# Substitutions in a minibinder against a Sphingobium DUF551 protein

The target is a DUF551 domain-containing protein from Sphingobium. Its binding site spans strands and loops, mixing acidic side chains with hydrophobic and polar ones.

Target sequence: MGRIDWIPIEDIPDRLKDGRDVLFWSNDEAVIAIWDRFLDGEDDYYEDWATREGGNLIGATHFAEINVPDCLSAD

The binder has 90 residues and meets this site with two helices.

Starting sequence: SIPRLIAQIRKVERDIKKAQRRLQNAKDLVEKSRRAVAAARAAGGYTSNPLGTPAALRRLQRFEYRHARTLRKLFKYKERLERKLRRALQ

Predicted complex (target, then binder):
């Protein structure tokens, strides 16, 4: 088994859409994104994955969960 | 496959149109907010306009930036898909 367990994007569970960092394979890069909301109009928003550099995540095909090191985990 | 690449490019083109609209909407709201902030300052800082606070302006400027980033990424992704399609047609 490789070190990253890539799962097809279509199988991403809703539980990961809570604002945590998720790792994506996107346009030949590994990219971190969070589930966030975006302005669509004056009082109109939609939800999507937002990258750290800003903007929507584009071209994602797979995702992986990020496991924090044990000494940094919040029990 | 060639049909899958064509479908992906068509989807990206639709997404580009959406991103262009969203960016323009954000730019229009930023301009409206800038005017409202200026009007509030001229009136001694009071405003009932929800766009007339510095916080509202900063939030809208962040969304303008985010949509501009999305549009740039979409063009880059489209170029990559088009290159893949050209290679598949050789």
């Amino acid at each position: 088994m490789g070190r990253i367990d890539w799962i097809p994007i279509e199988d991403i569970p809703d539980r990961l859409k809570d604002g945590r960092d998720v790792l994506f394979w996107s346009n030949d890069e590994a990219v971190i994104a969070i589930w966030d909301r975006f302005l669509d109009g004056e009082d109109d928003y939609y939800e999507d994955w937002a990258t750290r550099e800003g903007g929507n995540l584009i071209g994602a095909t797979h995702f992986a969960e990020i496991n924090v090191p044990d000494c940094l985990s919040a029990d | 496959s060639i049909p899958r690449l064509i479908a992906q490019i068509r989807k990206v083109e639709r997404d580009i149109k959406k991103a262009q609209r969203r960016l323009q909407n954000a730019k229009d709201l930023v301009e409206k907010s800038r005017r409202a902030v200026a009007a509030a300052r001229a009136a001694g800082g009071y405003t009932s306009n929800p766009l007339g606070t510095p916080a509202a302006l900063r939030r809208l400027q962040r969304f303008e930036y985010r949509h501009a980033r999305t549009l740039r990424k979409l063009f880059k992704y489209k170029e990559r898909l088009e290159r893949k399609l050209r290679r598949a047609l050789q």

All structures and outcomes here come from computation, not experiment. Each mutant is built on and compared with the current lead, initially the starting design. Residues belong to the binder unless marked as the target's.

## R21Y/Y77E

On helix 1, R21 forms a salt bridge with target D40; on helix 2, Y77 rests against target N27, I58 and G59. Would R21Y/Y77E strengthen binding?

Result: No, predicted binding weakens. Y21 only grazes target D40, while E77 hydrogen-bonds to target N27 and touches target I58. R22, N25 and R66 also lose contacts. Either substitution could be responsible.

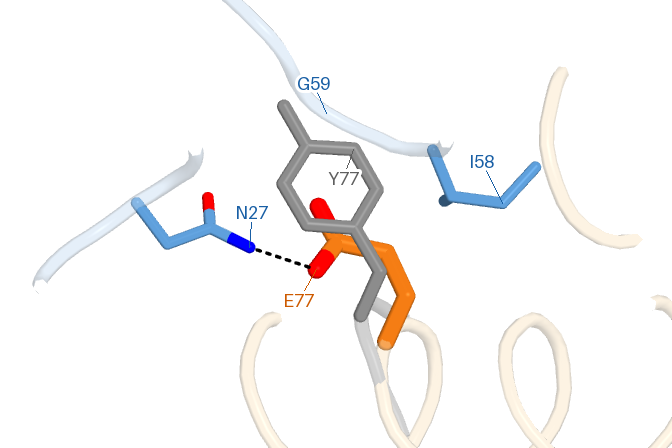
Y77E beside target N27, I58 and G59, with the old side chain gray, the new one orange and target residues blue. Each close-up shows one of several predicted models, with close polar atoms joined by dashes; some don't hold up in repeat predictions, and the text doesn't count them.

## L74V

L74, on helix 2, lies against target I58. Is the effect of L74V on affinity positive, negative or null?

Result: Negative, as modelled. V74 still touches target I58, and L29 gains contact with target G41. The shorter valine may fill the space less well.

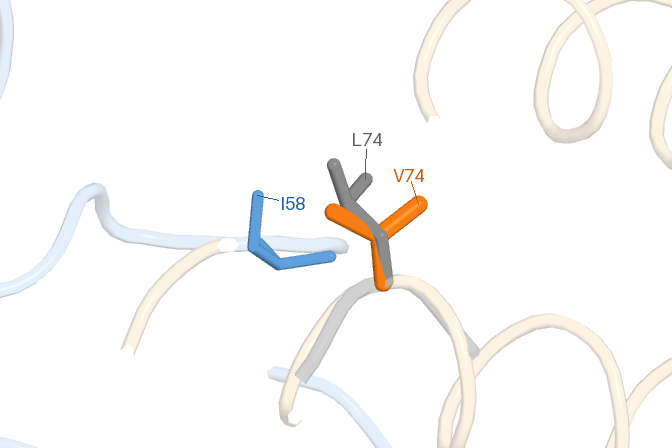
L74V beside target I58.

## R22E/R66N

R22, on helix 1, pairs with target D40 and hydrogen-bonds to target Y46. R66, on helix 2, pairs with target D36 and contacts target R37 and F38. Does R22E/R66N leave affinity intact?

Result: No, predicted affinity drops sharply. No reliable binding arrangement emerges, plausibly because two positive charges disappear and a negative one arrives beside an acidic surface.

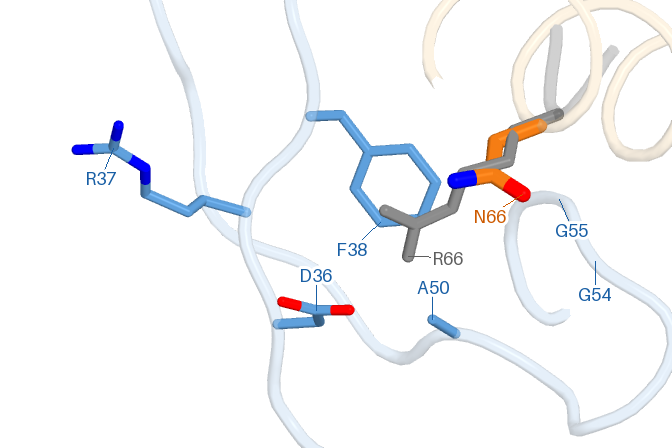
R66N, laid onto the earlier design's pose, with target D36, R37, F38, A50, G54 and G55.

## L74W

L74 makes a hydrophobic contact with target I58. How does L74W affect recognition of the target?

Result: Predicted recognition suffers badly, and the binder cannot be placed with confidence. With valine also worse, this spot seems to suit leucine's size and shape.

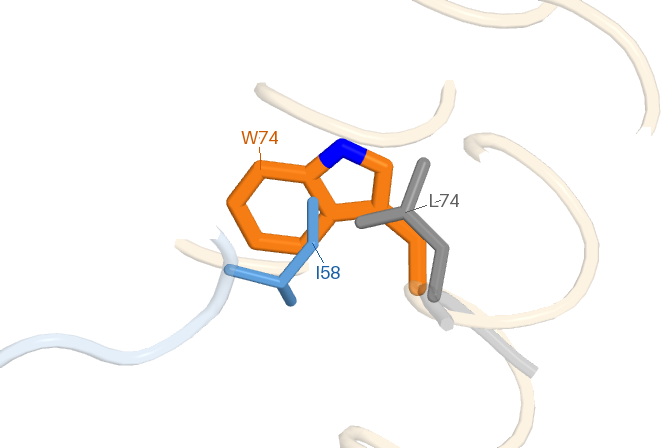
L74W beside target I58.

## K76R

K76, on helix 2, has no lasting contact with the target. Would K76R strengthen binding?

Result: No, computed binding stays about the same. K73 gains a salt bridge with target E53, but R76 finds no steady partner, which may explain why this charge-preserving swap matters little.

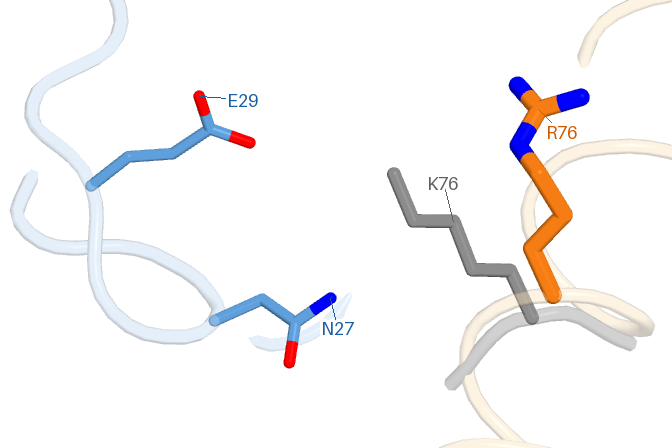
K76R near target N27 and E29.

## R22V

R22 lies against target D40 and Y46, making a salt bridge and a hydrogen bond respectively. Is the effect of R22V positive, negative or null?

Result: Strongly negative for predicted affinity. The binder sits differently, with V22 against target N56. Arginine's reach and charge probably help fix the original orientation.

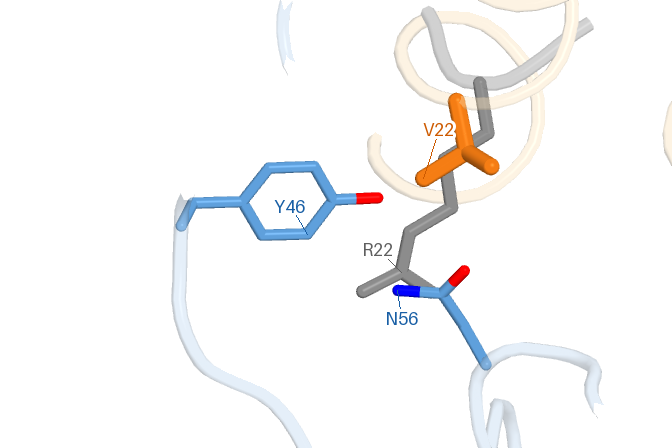
R22V with target Y46 and N56, the old binder laid onto the new pose.

## R69K

R69, on helix 2, forms a salt bridge with target E53 and touches target G54. Does R69K leave affinity intact?

Result: Yes, predicted affinity is intact. K69 leans on target E53 without a salt bridge, suggesting that the bridge contributes little.

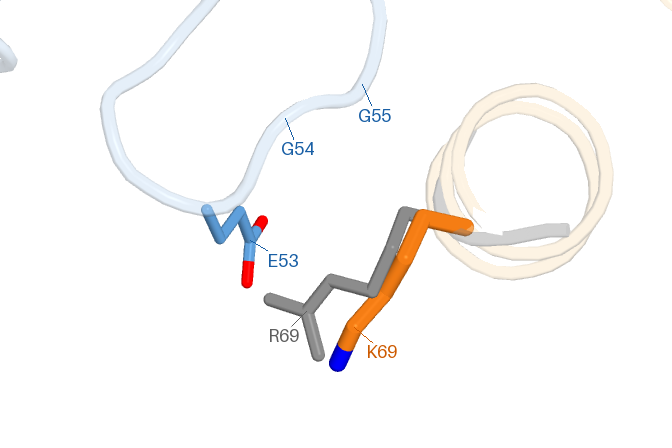
R69K beside target E53, G54 and G55.

## R80N

R80, on helix 2, hydrogen-bonds to target N27 and pairs with target D28. How does R80N affect recognition?

Result: Predicted recognition improves, and this mutant becomes the current lead. N80 hydrogen-bonds to both residues, while new salt bridges join K76 to target E29 and K84 to target D28. The compact amide may let these lysines approach the acids.

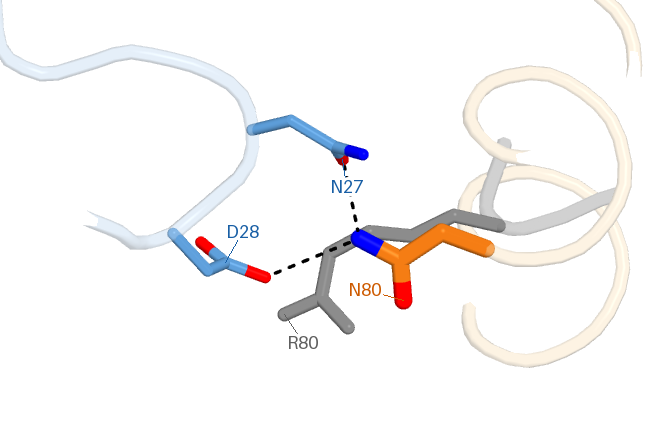
R80N beside target N27 and D28.

## R22Q/L29F

On helix 1, R22 holds target D40 and Y46, and L29 touches target L39 and E42. Would R22Q/L29F strengthen binding?

Result: No, predicted binding weakens greatly, with no dependable placement of the binder. Given R22V, losing the arginine is a likely cause, though L29F may contribute.

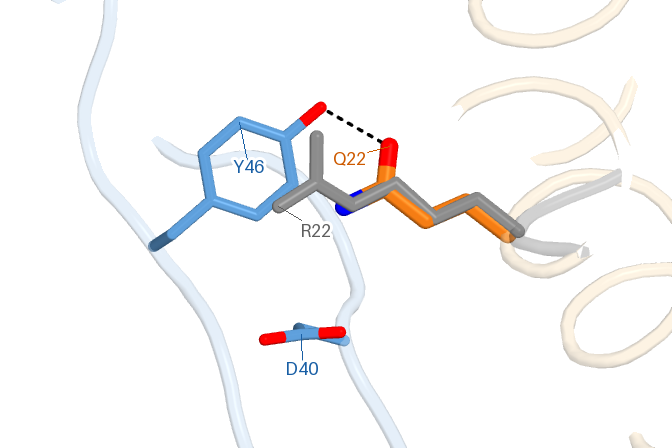
R22Q beside target D40 and Y46.

## H67R

H67, on helix 2, sits against target F38 and hydrogen-bonds to the backbone of target L39. Is the effect of H67R positive, negative or null?

Result: Strongly negative, as computed. R67 keeps the hydrogen bond but loses the ring contact. R22's hydrogen bond to target Y46, F63's contact with target Y45 and R69's salt bridge also go. Arginine may be too long here, unsettling the wider interface.

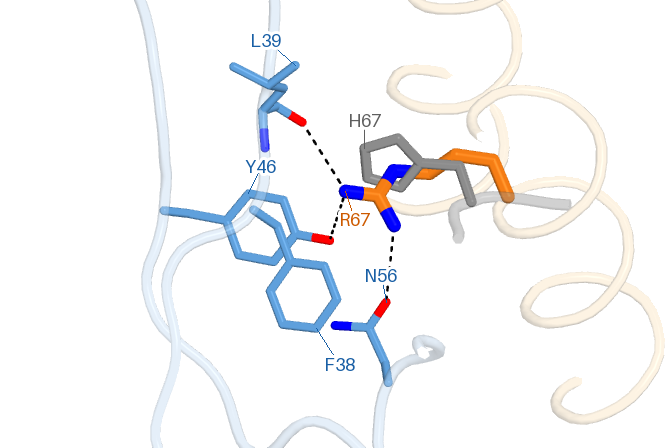
H67R among target F38, L39, Y46 and N56.

## R21H/Y65R

R21 pairs with target D40, while Y65, on helix 2, just brushes target E53. Does R21H/Y65R leave affinity intact?

Result: Yes, modelled affinity holds. Neither new residue makes a steady contact. L29 reaches target G41, and R69 trades its salt bridge for a backbone hydrogen bond with target E53. Both substituted positions appear peripheral.

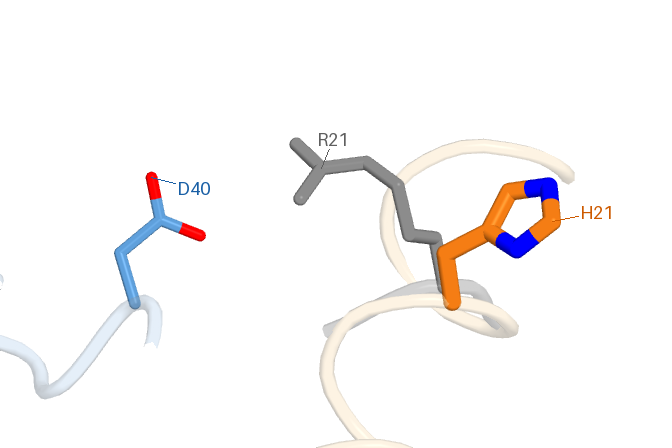
R21H near target D40.

## R69V

R69 pairs with target E53 and lies against target G54. How does R69V affect recognition?

Result: Recognition is predicted to improve, so V69 joins N80 in the current lead. It nestles against target E53 and G55. Since lysine makes little difference, this glycine-rich loop may prefer a compact, nonpolar neighbour to a long, charged one.

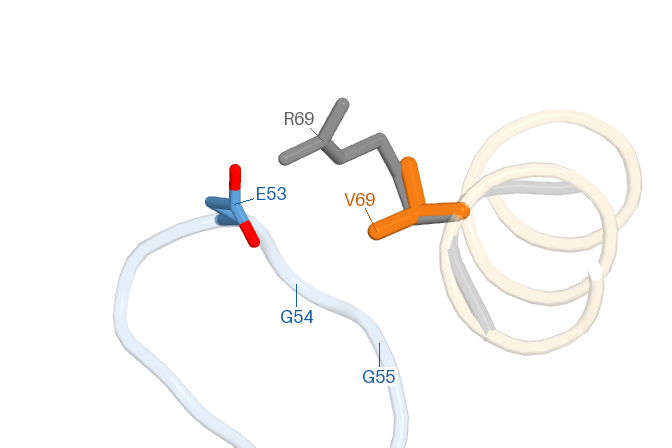
R69V beside target E53, G54 and G55.

## K32R

K32, on helix 1, forms a salt bridge with target E42. Would K32R strengthen binding?

Result: No, expected binding stays about the same. R32 keeps the bridge, so either positive side chain seems to serve.

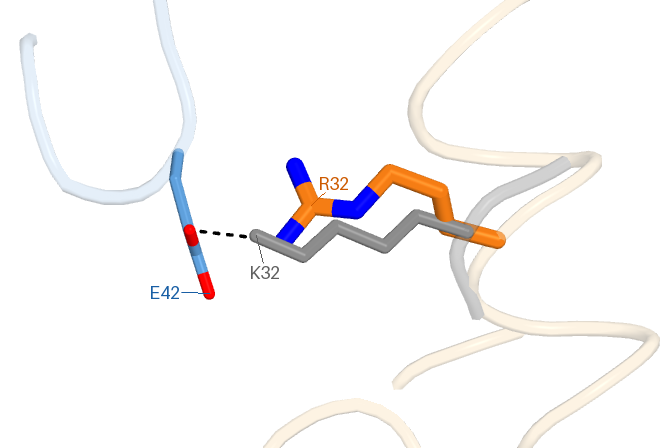
K32R beside target E42.

## T70L

T70, on helix 2, sits against target N56 and hydrogen-bonds to its backbone and side chain. Is the effect of T70L positive, negative or null?

Result: Strongly negative in the prediction, with no convincing bound arrangement. Leucine lacks the hydroxyl for those bonds and probably crowds the loop.

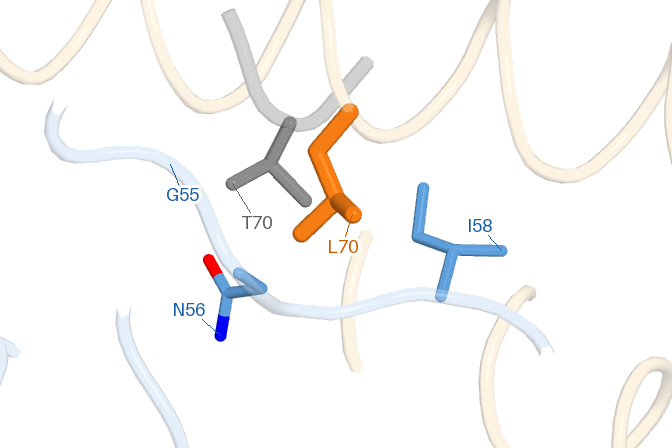
T70L beside target G55, N56 and I58.

## L29R

L29 rests against target L39, G41 and E42. Does L29R leave affinity intact?

Result: Yes, computed affinity is intact. R29 still touches target G41 and E42 and hydrogen-bonds to the latter's backbone, perhaps offsetting the lost contact with target L39.

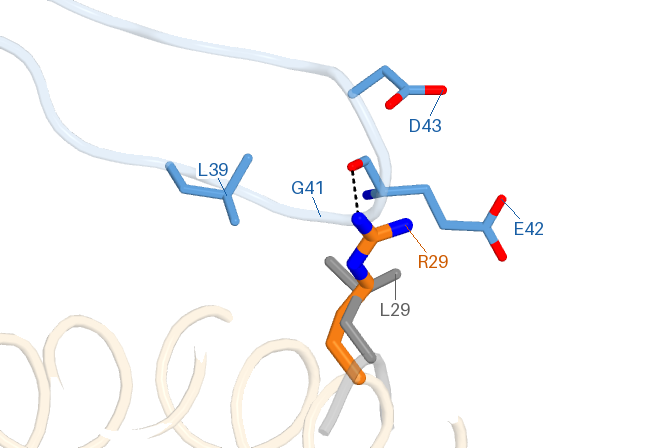
L29R near target L39, G41, E42 and D43.

## F63N/K73S

On helix 2, F63 touches target F38, L39 and Y45, while K73 hydrogen-bonds to target T51 and N56 and touches target I58. How does F63N/K73S affect recognition?

Result: Predicted recognition improves, and both substitutions enter the current lead. N63 retains only target L39, and S73 only target I58. R59 loses its hydrogen bond to target Y45, and H67 its contact with target F38. These losses do not explain the gain, and neither substitution can be credited alone.

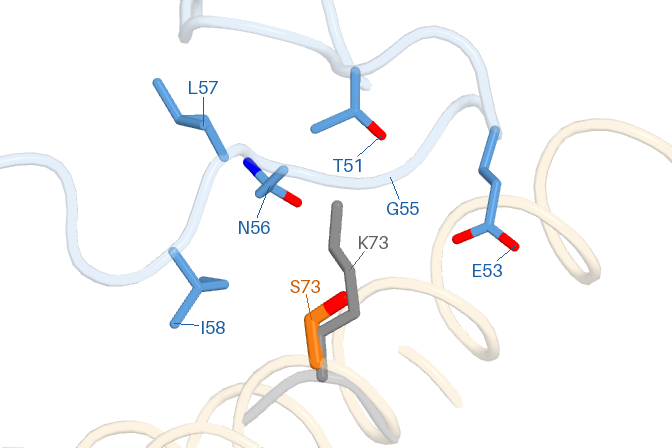
K73S among target T51, E53, G55, N56, L57 and I58.

## T70S

T70 hydrogen-bonds to target N56 and rests against it. Would T70S strengthen binding?

Result: No, predicted binding stays about the same, and T70 is retained. Serine makes the same contacts. Together with T70L, this suggests that a small side chain with a hydroxyl is what matters.

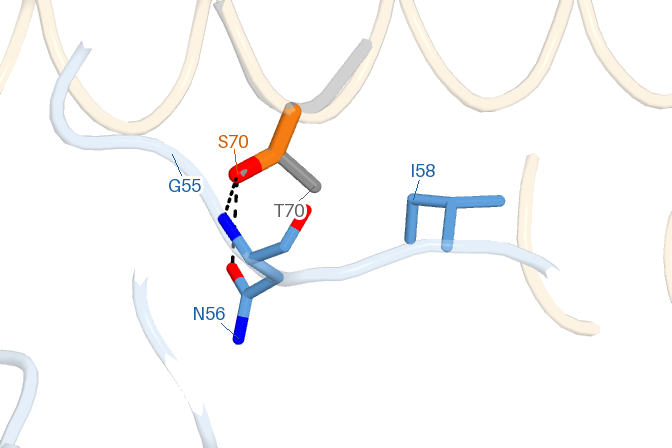
T70S beside target G55, N56 and I58.

## The final design: F63N/R69V/K73S/R80N

The best design carries these four substitutions and is predicted, with a confidently modelled interface, to bind far better than the start.

Final sequence: SIPRLIAQIRKVERDIKKAQRRLQNAKDLVEKSRRAVAAARAAGGYTSNPLGTPAALRRLQRNEYRHAVTLRSLFKYKENLERKLRRALQ

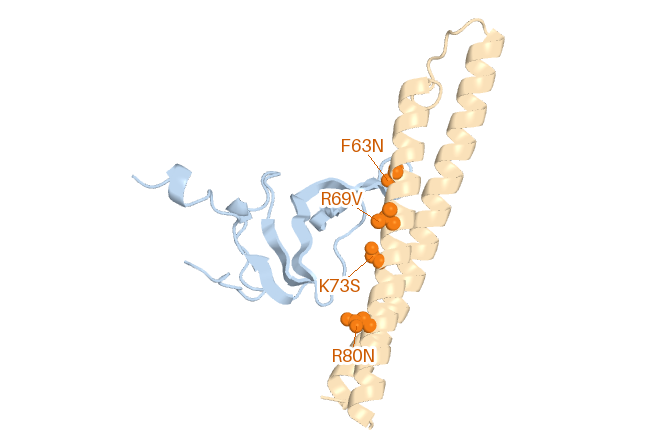
The final complex, with the target pale blue, the binder pale orange and the side chains that differ from the start as orange spheres.

## What this target wants from a binder

On helix 1, the predictions favor arginine at 22, against target D40 and Y46. On helix 2, they favor histidine at 67 by the backbone of target L39, threonine or serine at 70 for target N56, and leucine at 74 against target I58. R66 and Y77 also look worth keeping, although each is changed only alongside another residue.

Despite the site's acidity, the predictions prefer compact, neutral residues in several places: valine at 69, asparagine at 80, and N63 with S73 as a pair. They tolerate arginine at 29, 32 and 76, as well as R21H/Y65R. They argue against replacing R22, putting arginine at 67 or leucine at 70, and either shrinking L74 to valine or enlarging it to tryptophan.